User: The target is a GGDEF domain-containing protein from Hyphomicrobiales. How does this 63-residue minibinder sit on it?

Target: MSETDALTGLYNRRKLLETLDERHAAFAQQKAQTAVVVFDVDDFKRLNDELGHHAGDAALVEIARLCRENLRKSDVVARLGGDEFVIVMPGTDVSDALDIAERLRTQVPVTLRDTVRYASTISCGVSAFAVPDRLASDILTRADAGLYRSKRAGRNQVSSV

Starting binder: MTLKERADKLSDEDKELFNYLLSKYAYYKNEDIDEDNIIEFIEDSYSFALSVVEKIKKQKENQ

Folding the sequences together gives this model.
């Protein structure tokens, strides 16, 4: 079965969730920490409306390239569809994940201006596994709460819960 | 107080976040929800979402 997103070559939702199952088990068994970043492109609909869907697709491809350049071999990057991305970082705590997310946040508008002539930003949510997590995907839902805060606080920022 | 009662007492702002988290919780579920597990799923989703809303409220109080 397919494990990758056709547009970007990143992992898809199915592979992401499989990866998180493995990381959740490692956390439960060995306290091996994992952090995640969930992010999306601010005002992506406006980018598509103003420059066309080819520009939107080019922006998504460029973001995927930036992720690959800035992340370790052990990190997993997935696109869930539309403009939503998830990064899974084994051996990483929330503090380090916040730094990594902030670095990506600052680079995205620069590279998009250079490639698609539209300096869209991203908003990010960060989390790490916690003892009360019952499902492997709880880490994602908590990161989404951070993403929600980032968007409500004015977008173009990183938050954790 | 039941989970539903706790959710019903949330402010409009907190309820918006709560409902957002419920939708994300469901979106990330890797398997079908059926008659045998739907009640447990709903209770788990409510419990998780309420805990996150409460944590965010506590963080705001400490600013």

Advisor: All structures and binding outcomes here are computed predictions, not measurements. Binder helix 2 lays L17, Y20, L21 and Y28 along the target helix spanning S137 to Y148, while K24 pairs with target E84. From helix 3, F48 rests against target D138, T141 and R142, and I56 against R149 and V161. This design is our first baseline.

User: V52M with Q59Y: good idea or bad idea for binding?

Advisor: Bad idea; predicted binding drops. In helix 3, methionine adds packing against target R142 and A145, but tyrosine gives up Q59's hydrogen bond to target R149. Either change could be responsible.

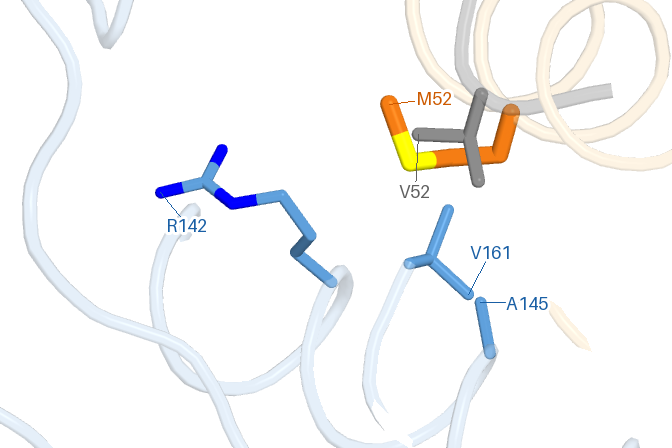
V52M beside target R142, A145 and V161, with the old side chain gray, the new orange and target residues blue. In every panel, a dashed line is a polar contact in that particular model; a bond that most other predictions lack is treated as absent in the text.

User: Identify the impact of F48Y with Q59G.

Advisor: Predicted binding strength decreases sharply. No reliable placement emerges, so contacts cannot explain it. Glycine cannot keep the side-chain bond to target R149 and may loosen helix 3.

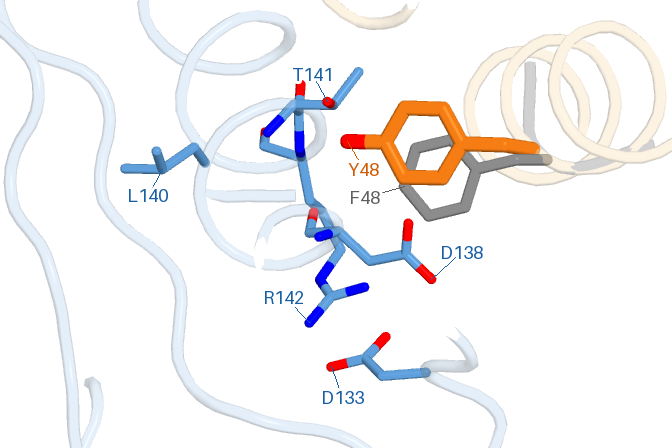
F48Y laid onto the earlier pose, near target D133, D138, L140, T141 and R142.

User: My colleague expects E16A to bind more poorly than the baseline. Is that true?

Advisor: No, modelled binding is comparable. Alanine loses this helix 2 residue's hydrogen bond to target Y148, suggesting that bond is dispensable. The baseline stays.

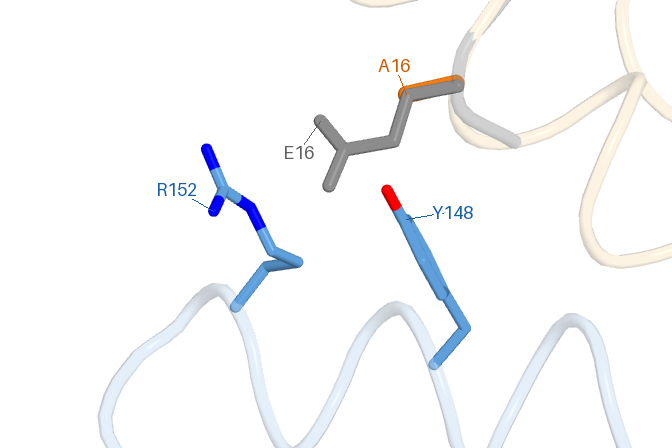
E16A beside target Y148 and R152.

User: State how Y20E alters the interaction.

Advisor: The predicted interaction is diminished. The helix 2 ring lies against target D144 and Y148, whereas glutamate finds no lasting contact, perhaps repelled by D144.

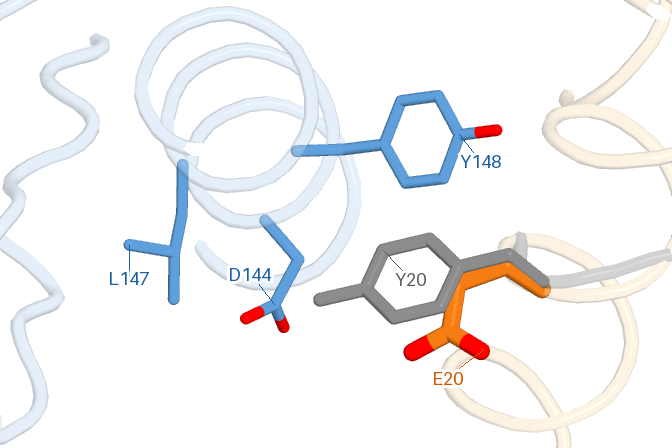
Y20E near target D144, L147 and Y148.

User: Is weaker binding predicted for K29R with I56V?

Advisor: No, comparable binding is predicted. The loop arginine reaches target L135, while the smaller valine loses target R149 but keeps a nonpolar contact with V161. Neither change is kept.

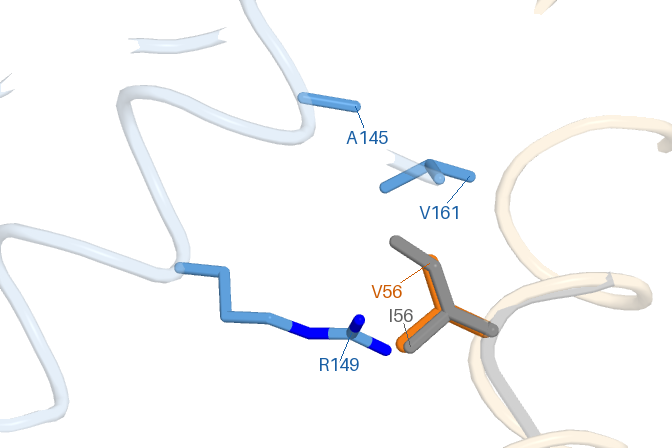
I56V near target A145, R149 and V161.

User: Y20R plus L21F: good idea or bad?

Advisor: Bad; predicted binding drops steeply, with no dependable pose. Arginine removes the ring lying on target Y148, and phenylalanine may crowd target T141 and A145, but this round cannot separate them.

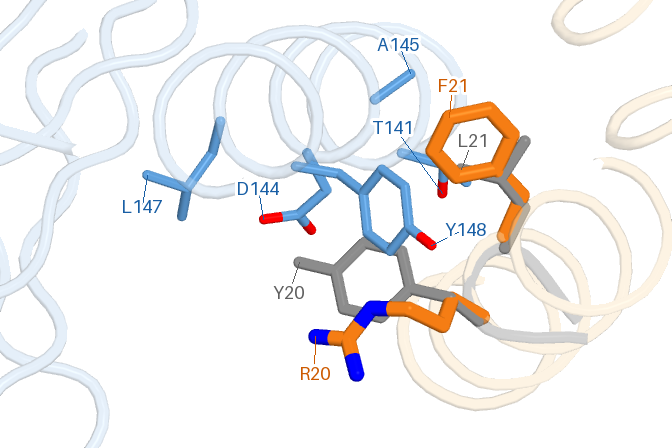
Y20R and L21F laid onto the earlier pose, near target T141, D144, A145, L147 and Y148.

User: Identify the impact of Y25S on predicted binding strength.

Advisor: Predicted strength increases. This helix 2 position trades packing against target L135 for a hydrogen bond to T141. Binder F41 and D44 now meet L135, so the smaller residue may let helix 3 approach. Y25S joins the baseline.

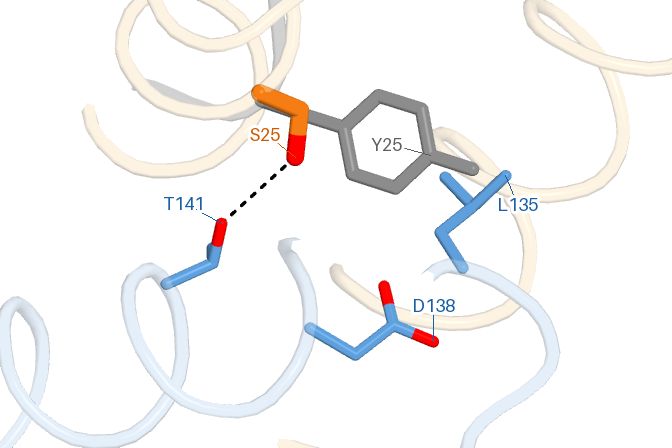
Y25S beside target L135, D138 and T141.

User: My colleague expects L17M with I56R to bind more poorly. Do you agree?

Advisor: Yes, the predictions agree. Methionine adds target A145 to its Y148 contact, but arginine gives up target V161 and only grazes R149, a like charge. That loss may outweigh the gain.

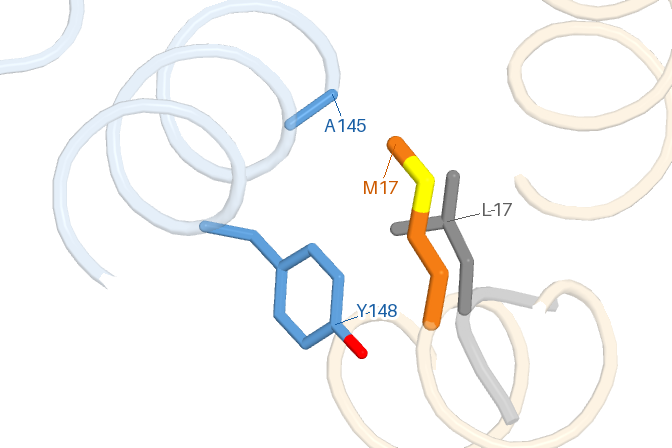
L17M beside target A145 and Y148.

User: State how S25Y with K55Q alters the interaction.

Advisor: The modelled interaction is diminished. Tyrosine reclaims target L135 at binder F41's expense, undoing the earlier gain. In helix 3, glutamine loses K55's hydrogen bond to the target V161 backbone, which may also contribute.

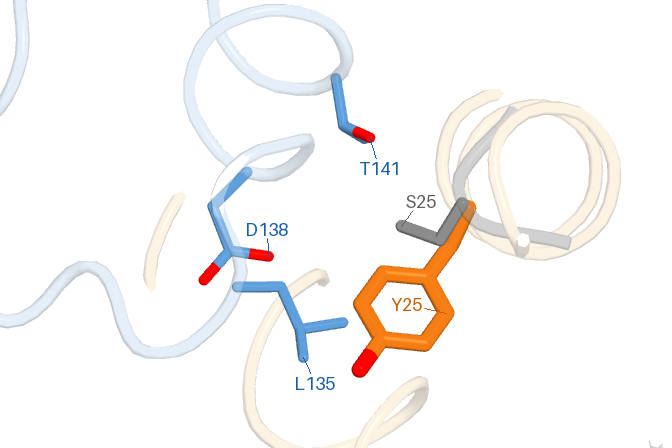
S25Y beside target L135, D138 and T141.

User: Would weaker binding be expected from L17N with F41L?

Advisor: Yes, much weaker binding is predicted. Asparagine still touches target Y148, though a polar amide probably suits that ring less well. Leucine loses F41's hold on target L135. Neither effect is isolated.

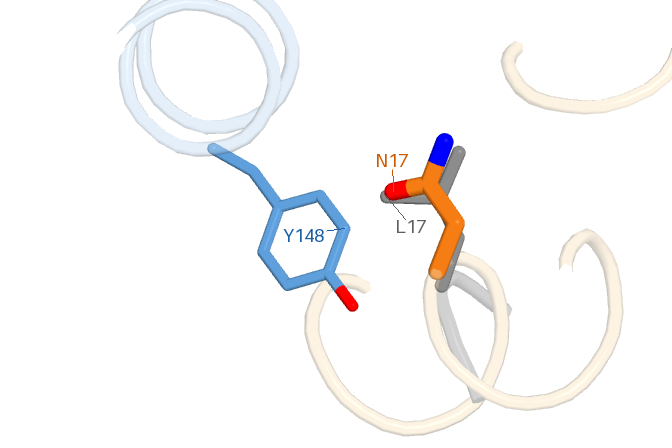
L17N beside target Y148.

User: Y27N with F48Y: good idea or bad?

Advisor: Neither, really; predicted binding holds steady. In helix 2, asparagine swaps a hydrogen bond to the target L80 backbone for one to E84. Y48 keeps its packing and bonds to target R142. This hints that Q59G drove the earlier drop with F48Y, although the backgrounds differ. The baseline stays.

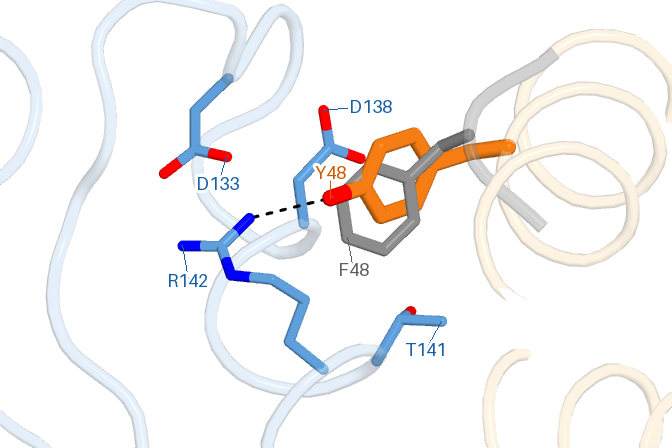
F48Y near target D133, D138, T141 and R142.

User: Identify the impact of K29R with K55Q.

Advisor: Computed binding strength decreases. Position 29 trades its backbone hydrogen bond to target R13 for contact with L135, and position 55 loses its bond to target V161. Both rounds containing K55Q fare worse, but neither tests it alone.

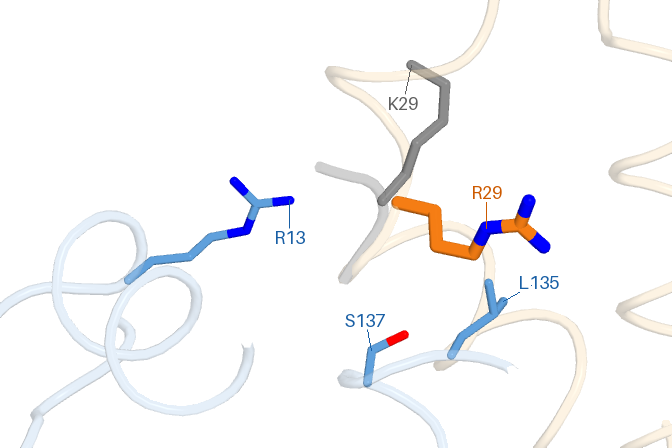
K29R near target R13, L135 and S137.

User: Is my colleague right that Y20H with K24V is predicted to bind more poorly?

Advisor: Yes, far more poorly in the predictions. Histidine keeps target Y148 and bonds to D144, but valine cannot form K24's salt bridge with target E84. Binder Y28 also loses its grip on D144, so the damage may extend beyond the changed positions.

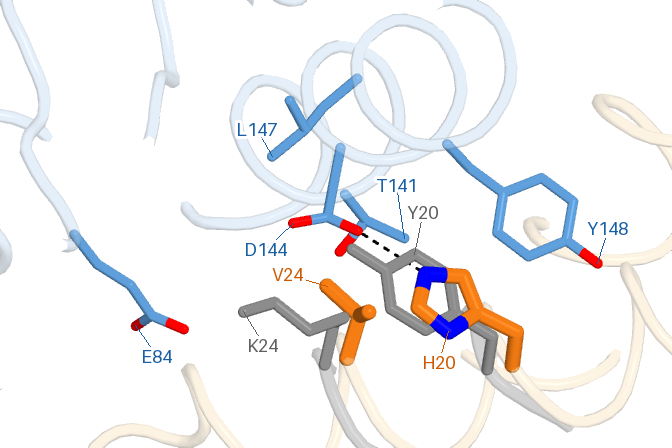
K24V and Y20H near target E84, T141, D144, L147 and Y148.

User: State how I56D alters the interaction.

Advisor: The predicted interaction is greatly diminished. Isoleucine rests against target V161, while aspartate makes no stable contact. A short, charged side chain probably suits this nonpolar spot badly and may also destabilize helix 3.

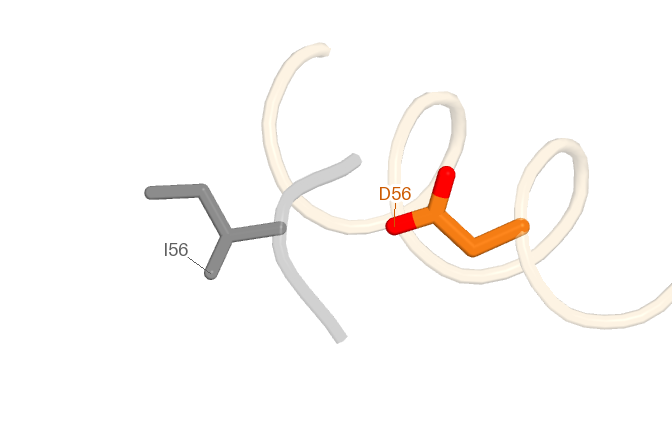
I56D, with the old binder laid onto the new pose and no target residue close enough to draw.

User: Is weaker binding expected from Y28S with I56Y?

Advisor: Yes, weaker binding is predicted. Serine abandons Y28's packing against target S137, L140 and D144, along with its hydrogen bond to D144. Y56 adds target Y148 and R149 while keeping V161, apparently without making up the loss.

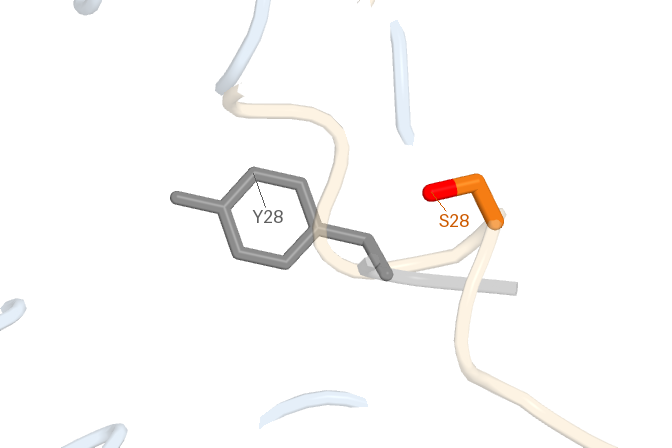
Y28S, with the old binder laid onto the new pose and no target residue near enough to show.

User: L21A: good idea or bad?

Advisor: Bad idea; predicted binding plunges, and the binder has no trustworthy placement. Leucine nestles against target T141, D144 and A145, so alanine probably leaves a gap at the heart of the interface.

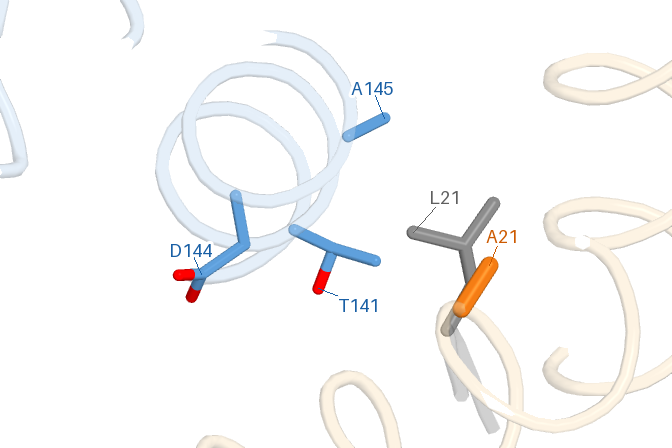
L21A beside target T141, D144 and A145.

User: Identify the impact of N30R with E40L.

Advisor: Predicted binding strength increases. In the loop, arginine replaces a hydrogen bond to target D21 with a salt bridge and lies along target L17, E18 and D21. Position 40, in helix 3, has no lasting target contact before or after. Arginine's fit to this acidic patch is the likelier cause, though it is not isolated. Both changes join the baseline.

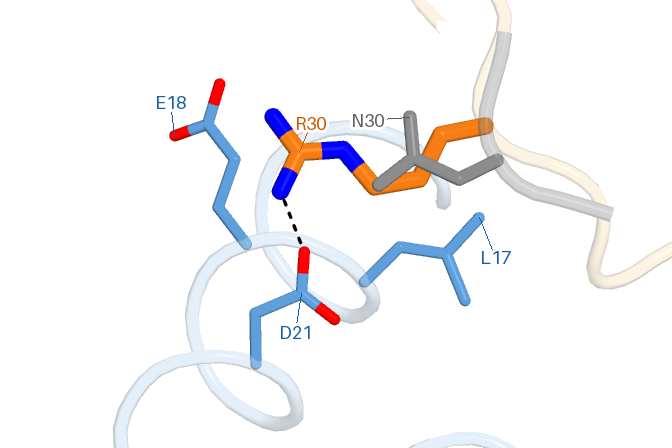
N30R beside target L17, E18 and D21.

User: My colleague expects S25R to bind more poorly than this baseline. True?

Advisor: Yes, the predictions side with your colleague. Serine now only brushes target T141, whereas arginine presses against it and pairs with D138. However, binder L21 loses its packing and K24 its salt bridge with target D144. As with tyrosine, bulk here may disturb neighboring contacts.

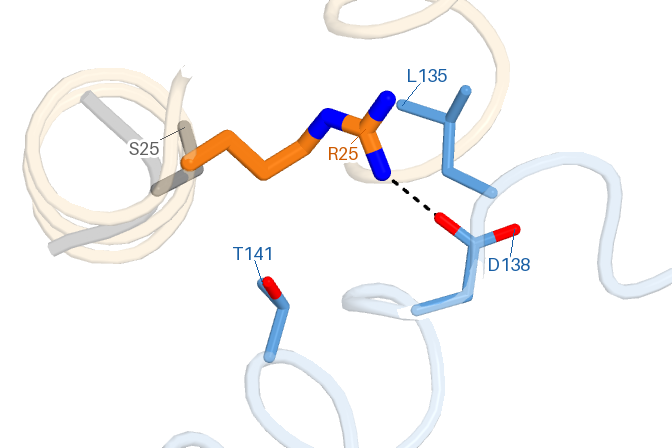
S25R beside target L135, D138 and T141.

User: Which design comes out best?

Advisor: The one carrying Y25S, N30R and E40L. It is predicted to bind far better than the start, with a confidently modelled interface.

Final binder: MTLKERADKLSDEDKELFNYLLSKSAYYKREDIDEDNIILFIEDSYSFALSVVEKIKKQKENQ

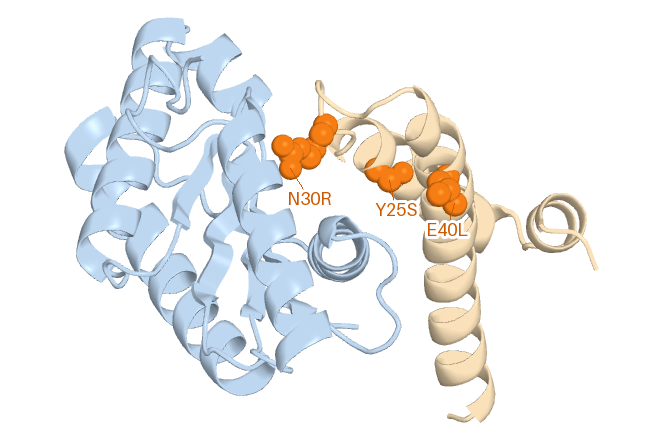
The final complex, with the target pale blue, the binder pale orange and the changed side chains as orange spheres.

User: What does this target want from a binder?

Advisor: The predictions favor a helix 2 core with leucine at 21 against target T141, D144 and A145, and tyrosine at 20 against target Y148. Paired changes also suggest keeping binder Y28, a positive K24 facing target E84, and hydrophobic L17 and F41.

Around that core, they favor a small serine at 25, a nonpolar side chain at 56 beside target V161, and arginine at 30 facing target D21, tested only alongside leucine at 40. Binder E16 appears replaceable.

They disfavor shrinking 21, placing acids at 20 or 56, and adding bulk at 25, even when that bulk brings a new salt bridge.